Target, a DUF503 domain-containing protein from a Candidatus Rokubacteria bacterium: MRCSPGSSAASASTASAGSSPETSSRSTRARKWRALSRASTPEGAVSAARVALGLIELHLPDVGSLKGKRHVLKGLKEKVRARFQVAVAEVDHQDVWQRATLAVAYVSADARHANTVVSKAMDFIEDNVEGQVLETFVEIL

Starting design, a 65-residue minibinder: MFLEIYRRLMEVINGWSSRQAAIEFFDGVSAMLRDFARREGLSREFEEAKAEYSAVFREWLRRNQ

Predicted starting complex, target first:
Amino acid sequence: MRCSPGSSAASASTASAGSSPETSSRSTRARKWRALSRASTPEGAVSAARVALGLIELHLPDVGSLKGKRHVLKGLKEKVRARFQVAVAEVDHQDVWQRATLAVAYVSADARHANTVVSKAMDFIEDNVEGQVLETFVEIL
Amino acid sequence: MFLEIYRRLMEVINGWSSRQAAIEFFDGVSAMLRDFARREGLSREFEEAKAEYSAVFREWLRRNQ
Repeated sequence: MRCSPGSSAASASTASAGSSPETSSRSTRARKWRALSRASTPEGAVSAARVALGLIELHLPDVGSLKGKRHVLKGLKEKVRARFQVAVAEVDHQDVWQRATLAVAYVSADARHANTVVSKAMDFIEDNVEGQVLETFVEIL
Repeated sequence: MFLEIYRRLMEVINGWSSRQAAIEFFDGVSAMLRDFARREGLSREFEEAKAEYSAVFREWLRRNQ
């Protein structure tokens, strides 16, 4: 079996989409009914905070001990928090010297802005890590 | 609003095995939500949600010792 995993980590992920854009012209009746049902939207949803979550997996080829890894990642996490005002944590591969997965989150009223901040934070990680990015993923919570 | 965010946050954290990561992330997101709530005049709503989900998070930590 050849590959299936990891074949294309895209920095922009997916999410948009999909399920509603296909309003066919036969749905003229449906549009009338949607307009009538909009009144039930809670106003809290209009001003709701949105949270973007990014996951970034790293290869750290120059790390030779778990202590060295923790030192490198501590510095990187501190820079990311200071520059982008995001939450960041190491969420996987804690027992593997040359791998790490970081989670990054940002809160905004605008989901697109939150996605942009998280994506820029992950670009900064890529530019500042002594290693390589293996995979990234972003979603809105 | 804040309750739903915390519910989704706990769904994410529940899939993690690292207590330290969970603590850092829960606290970090909470701090950002507090700042957002302050700017939007929603601090009371935030603190009520935070109090409720702090109890949920403490229980998760207890179960994941």

The site is a largely hydrophobic surface of target strands, bordered by loops and charged residues. From the binder's first helix, Ile5, Arg8 and Val12 reach target Ala49, Leu53 and Leu141, and Trp16 in the following loop rests on target Val91 and Ala103. The second helix lays Ala21, Phe25, Met32, Leu33 and Phe36 across the site, while its Glu24 forms salt bridges with target Lys77 and Arg81. All structures and effects on binding are computed, not measured. Each mutant is made from and compared with the reference, the best design so far, which is initially the starting design.

Applied to this binder, F25I is predicted to benefit binding. In the second helix, Phe25 contacts target Leu53, Ala87, Ala89 and Ala103 through Ala105. Ile25 covers a smaller patch comprising Ala87, Val88, Ala89 and Ala103. Elsewhere, binder Arg8 gains a salt bridge with target Glu139, and binder Leu9 and Glu24 meet target Leu141 and Ala89, respectively. A smaller hydrophobic side chain may let both helices settle better against the strands. F25I is carried forward.

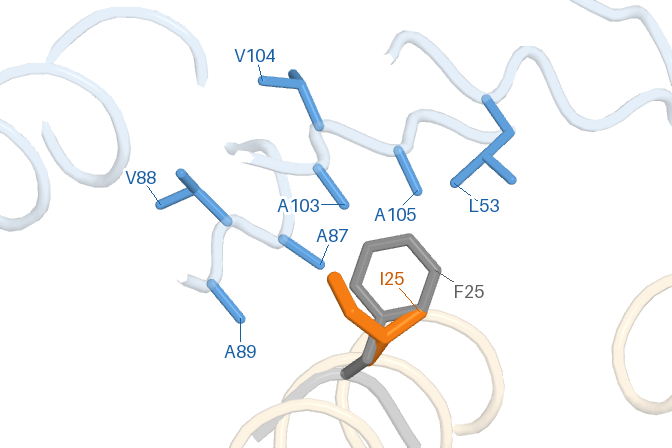
F25I, with the old side chain in gray, the new one in orange and target residues, including Ala87, Val88, Ala89 and Ala103, in blue. Dashes in these pictures mark polar contacts in a single prediction; some don't hold up in repeat predictions, and the text doesn't count them.

With V12H, the binder is predicted to hold the target more tightly. His12, in the first helix, keeps the valine's contact with target Leu53, adds Leu36 and hydrogen bonds to Glu139. In the binder's loop, Ser17 gains a backbone-to-backbone hydrogen bond with target Val91, and Ser18 meets target Gln94. Histidine plausibly suits this spot because its ring can lie against leucines while offering a polar nitrogen to the carboxylate. The F25I/V12H design becomes the reference.

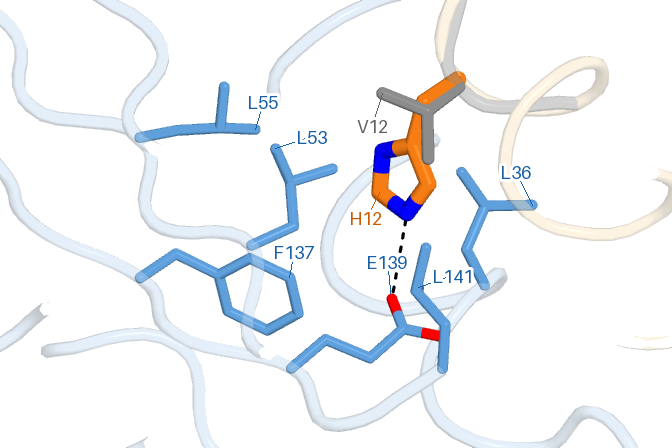
V12H near target Leu36, Leu53 and Glu139, with the old binder superposed on the new pose.

For R8V, the computed verdict on binding is neutral. Arg8 in the first helix forms a salt bridge with target Glu139, hydrogen bonds to the Ile140 backbone and lies against Leu141. Valine retains only the Leu141 contact. The polar interactions apparently add little, perhaps because they barely repay the cost of shedding water. The reference keeps Arg8.

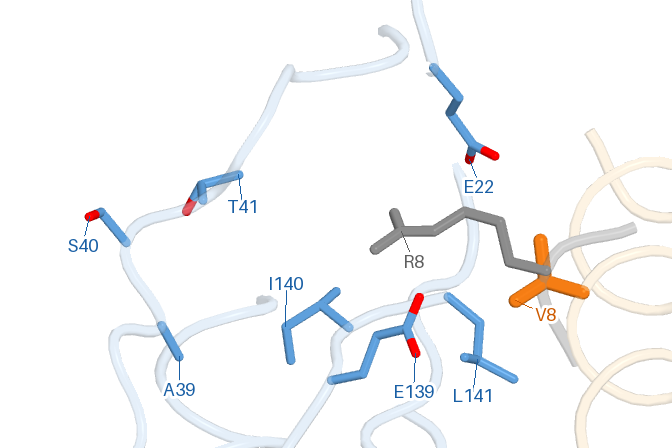
R8V with target Glu139, Ile140 and Leu141 among the surrounding residues.

Predicted binding places I25V level with the reference. Valine is one carbon smaller and only grazes target Ala89 and Ala103, giving up the isoleucine's contacts with Ala87 and Val88. Together with F25I, this suggests that avoiding a bulky ring matters more here than the extent of contact. Ile25 stays.

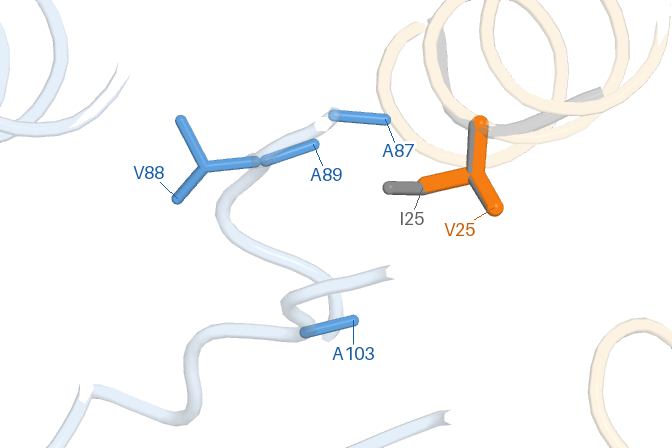
I25V opposite target Ala87, Val88, Ala89 and Ala103.

The predicted outcome of A21R is a large loss of affinity. Ala21, in the second helix, sets its methyl group against target Ala89 and Val91. Arginine loses these contacts and brings a positive charge close to target Lys77, so both crowding and repulsion may contribute. Binder Trp16 gains contact with target Leu55 and binder Ser18 a backbone hydrogen bond with target Val91, but these do not compensate. The mutation is dropped.

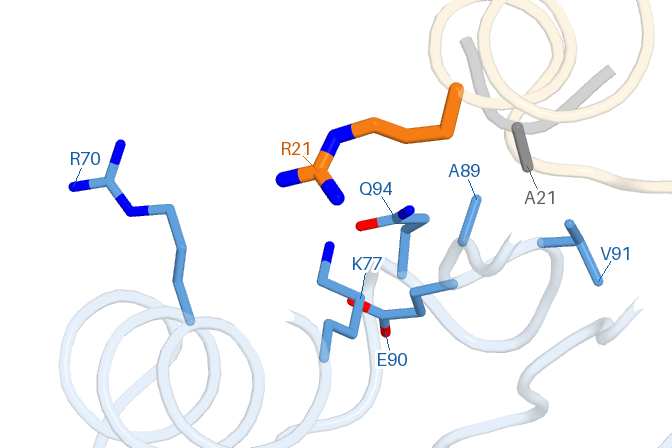
A21R with nearby target residues, including Lys77, Ala89 and Val91.

Introducing F36P is predicted to be severely detrimental to binding. Phe36, in the second helix, covers target loop residues Ala48, Ala49 and Ala109, whereas proline makes no lasting contact. Binder Ile5 shifts from target Ala49 to Leu141, and binder Arg38 now engages target Val107. Proline lacks the amide hydrogen needed for helical hydrogen bonding, so distortion of the helix probably compounds the loss of the aromatic ring. Phe36 is retained.

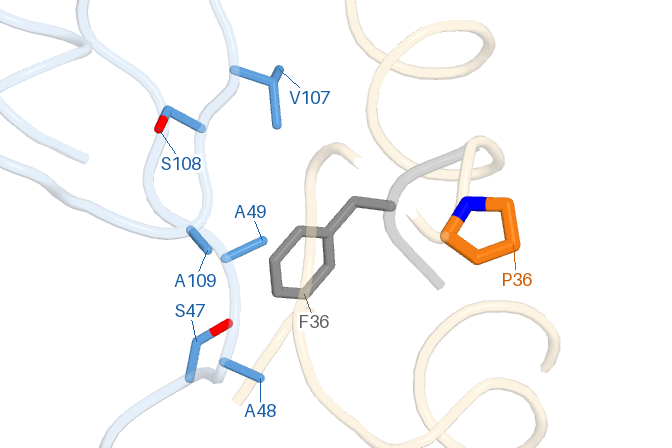
F36P beside target Ser47 to Ala49 and Val107 to Ala109.

The E24Y mutant is expected to bind just as the reference does. Glu24, in the second helix, forms a salt bridge with target Arg81 and touches Ala89. Tyrosine hydrogen bonds to Arg81 and lies along Arg81, Ala87, Val88 and Ala89, while binder Ser18 gains a backbone hydrogen bond with target Val91. Broader packing may offset the lost charge pair. The reference is unchanged.

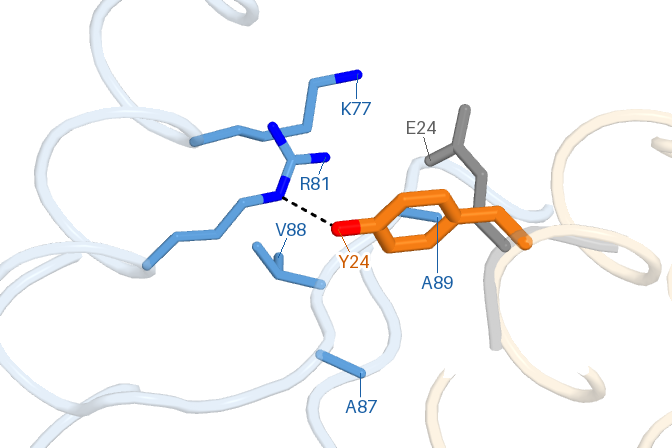
E24Y with target Lys77, Arg81 and Ala87 to Ala89.

For N14E, the binding prediction is neutral. Neither asparagine nor glutamate at this first-helix position makes a persistent contact with the target, so the added negative charge has no evident partner. The mutation is not kept.

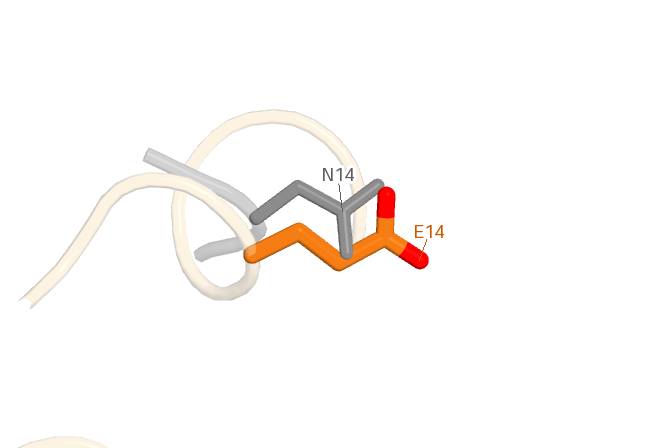
N14E, with no target residue near enough to be drawn.

The E4R mutant binds about as well as the reference in the prediction. Glu4, in the first helix, has no stable target partner. Arginine hydrogen bonds to the backbone of target Leu141 but approaches the like charge of target Arg50, and binder Arg8 loses its hydrogen bond to target Ile140. These changes may cancel, or each may simply be minor. Glu4 remains.

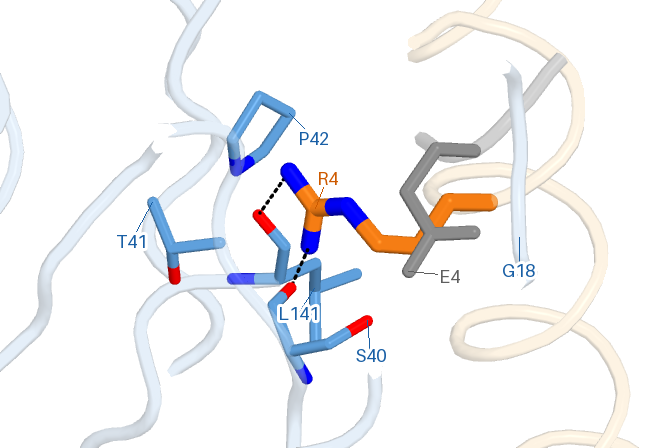
E4R with target residues including Ser40, Thr41, Pro42 and Leu141.

Modelled binding puts A21M far below the reference. Methionine keeps the alanine's contact with target Ala89 but exchanges Val91 for Glu90, and binder Met32 picks up target Ala87. Since an uncharged side chain also fares badly, charge alone is unlikely to explain A21R. The simpler inference is that the helix passes too close to the strand here to accept a long side chain. Ala21 is retained.

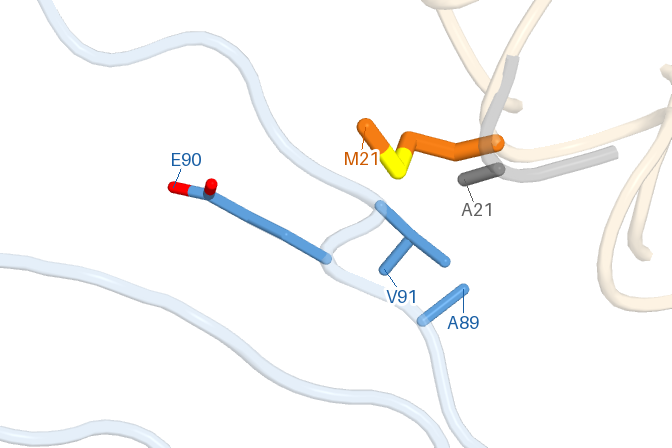
A21M against target Ala89, Glu90 and Val91.

The predicted outcome of L33M is essentially no change in affinity. Leu33, in the second helix, rests on target Val107, and methionine reaches both Val107 and Val51. Binder Ile5 also gains target Leu141, and binder Phe36 and Glu40 meet target Ser47. Either hydrophobic side chain seems adequate for this valine patch, and the added contacts bring no clear advantage. The reference keeps Leu33.

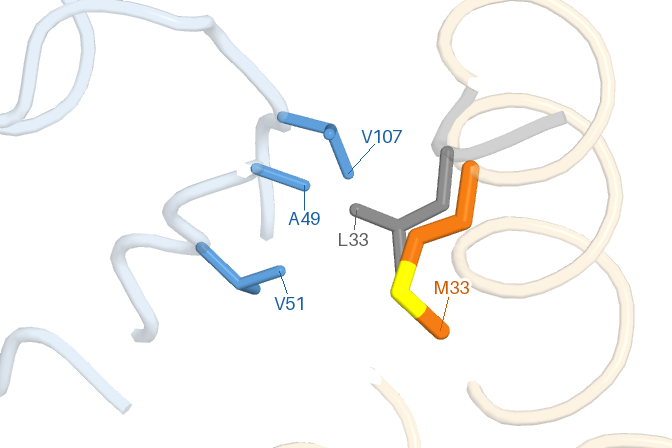
L33M with target Ala49, Val51 and Val107.

At the same position, L33P is predicted to be highly detrimental to binding. Proline only brushes target Val107, and binder Phe36 loses target Ala48, although binder Phe2 gains target Ala49. Leucine and methionine both favor helices and project far enough to cover the valine, whereas proline probably disturbs the helix as well as leaving a gap. The mutation is discarded.

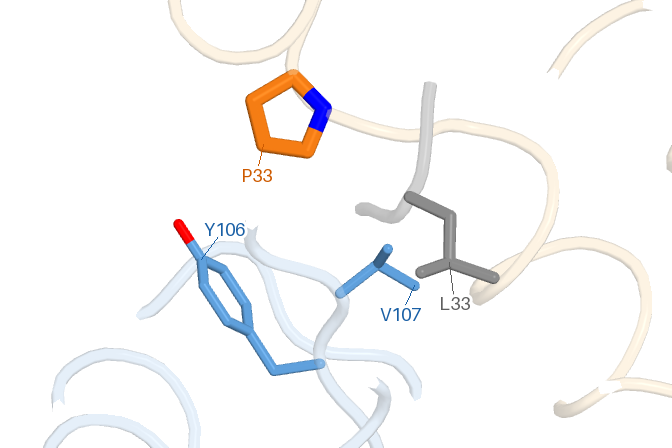
L33P near target Tyr106 and Val107, with the old binder superposed on the new pose.

With R7V, modelled binding matches that of the reference. Neither side chain at this first-helix position engages the target consistently, which probably explains why the charge is dispensable. A new contact between binder Glu40 and target Ser47 makes no evident difference. Arg7 stays.

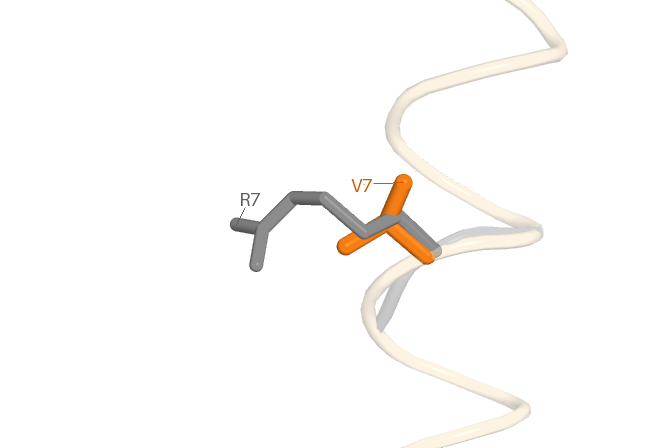
R7V, with the old binder overlaid on the new pose and no target residue close enough to show.

The computed verdict on L42I is neutral for binding. This residue lies in the binder's third helix, where both isomers only skim target Ser47. Binder Phe36 gains a contact with that serine, but moving a side-chain branch at the margin of the site appears to matter little. Leu42 is kept.

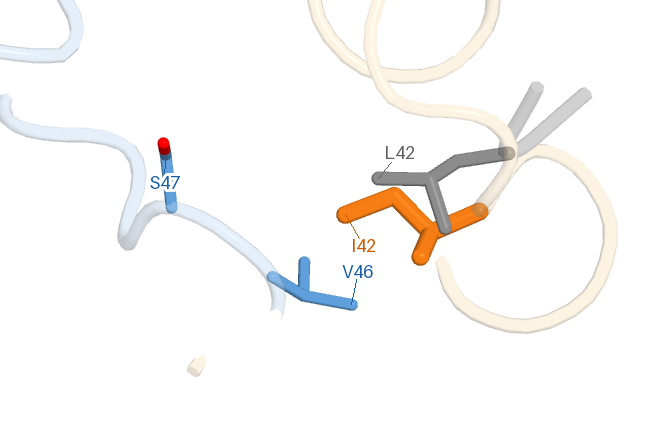
L42I beside target Val46 and Ser47.

The E40Q mutant is predicted to bind about the same as the reference. Glu40, in the second helix, makes only glancing contact with target Ser47, as does the similarly sized glutamine. The negative charge has no salt-bridge partner on the target, consistent with its removal having little effect. The reference stands.

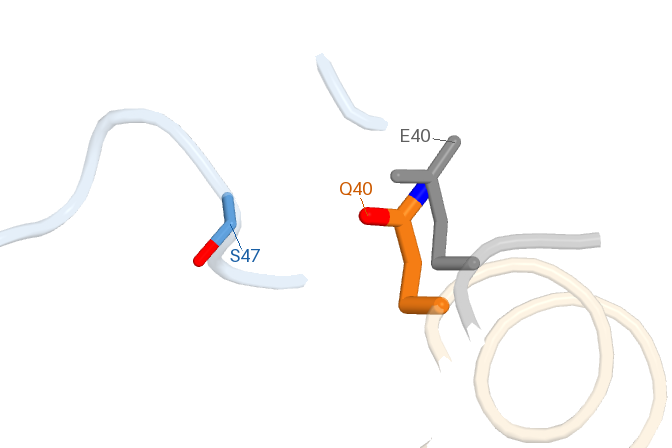
E40Q next to target Ser47.

Computed binding places F36W level with the reference. Tryptophan preserves the phenylalanine's contacts with target Ala48 and Ala49 and trades Ala109 for Ser47. These small loop residues appear to accept either aromatic side chain, and unlike proline, both are compatible with a regular helix. The larger ring is not adopted.

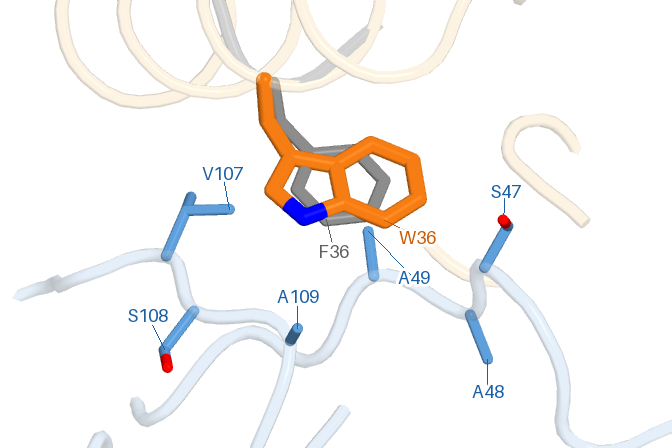
F36W with target Ser47 to Ala49 and Val107 to Ala109.

For E40D, no change in affinity is predicted. The shorter aspartate turns the glutamate's marginal contact with target Ser47 into a hydrogen bond. Such a bond to a loop at the edge of the site probably competes with water and yields little net gain. Glu40 remains.

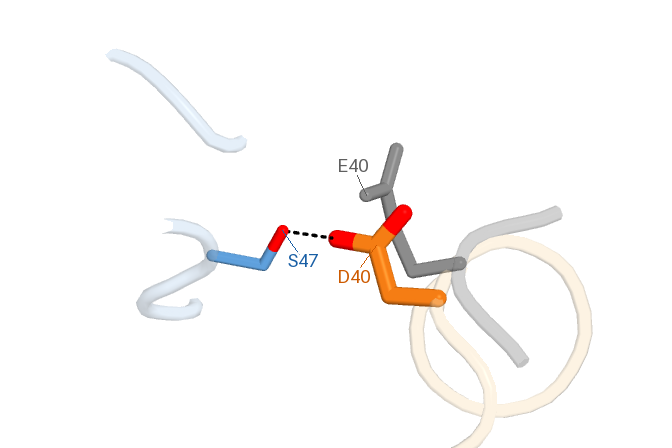
E40D next to target Ser47.

Applied to the reference, E4Q is predicted to be neutral for binding. Glu4 has no regular target contact, and glutamine only just reaches target Glu43. Negative, positive and uncharged side chains thus perform alike here, suggesting that the position contributes little to the interface. The mutation is not carried forward.

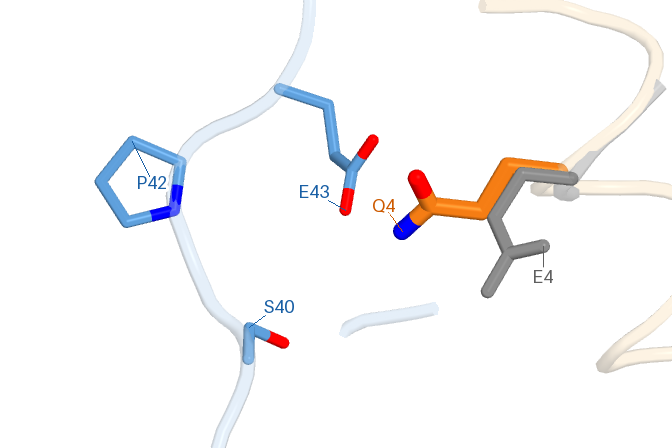
E4Q near target Ser40, Pro42 and Glu43.

The best design of the series is F25I/V12H. Its predicted binding is far better than that of the starting design, and its interface is modelled with confidence.

Final design: MFLEIYRRLMEHINGWSSRQAAIEIFDGVSAMLRDFARREGLSREFEEAKAEYSAVFREWLRRNQ

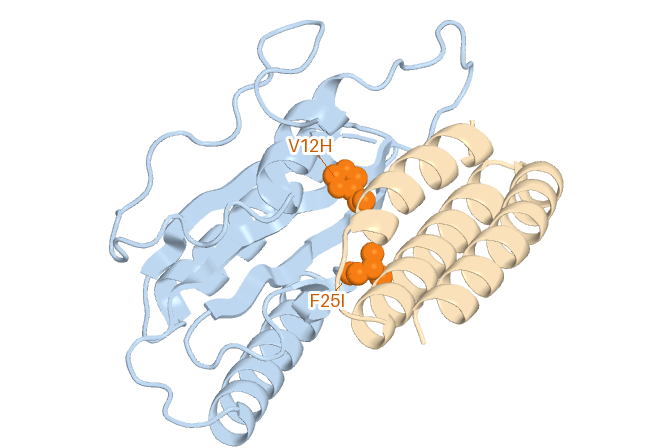
The final complex, with the target in pale blue, the binder in pale orange and the changed side chains, His12 and Ile25, as orange spheres.

The predictions favor a binder whose second helix lies closely along the target's hydrophobic strands. Binder position 21 is best kept small, with alanine against target Ala89 and Val91, and position 25 favors isoleucine or valine over phenylalanine. Position 33 takes leucine or methionine over target Val107, and position 36 takes phenylalanine or tryptophan over target Ala48 and Ala49. In the first helix, histidine is favored over valine at position 12, where it combines packing against target Leu36 and Leu53 with a hydrogen bond to Glu139. Binder Ile5, Leu9, Trp16, Val29 and Met32 supply further hydrophobic contact, and Ser17 pairs with the backbone of target Val91, although no mutant tests these residues.

The substitutions tried at binder positions 4, 7, 8, 14, 24, 40 and 42 leave predicted binding about the same, even when they add a hydrogen bond or remove a salt bridge. What the predictions most strongly disfavor is a long side chain at position 21, charged or not, and proline at position 33 or 36 of the second helix.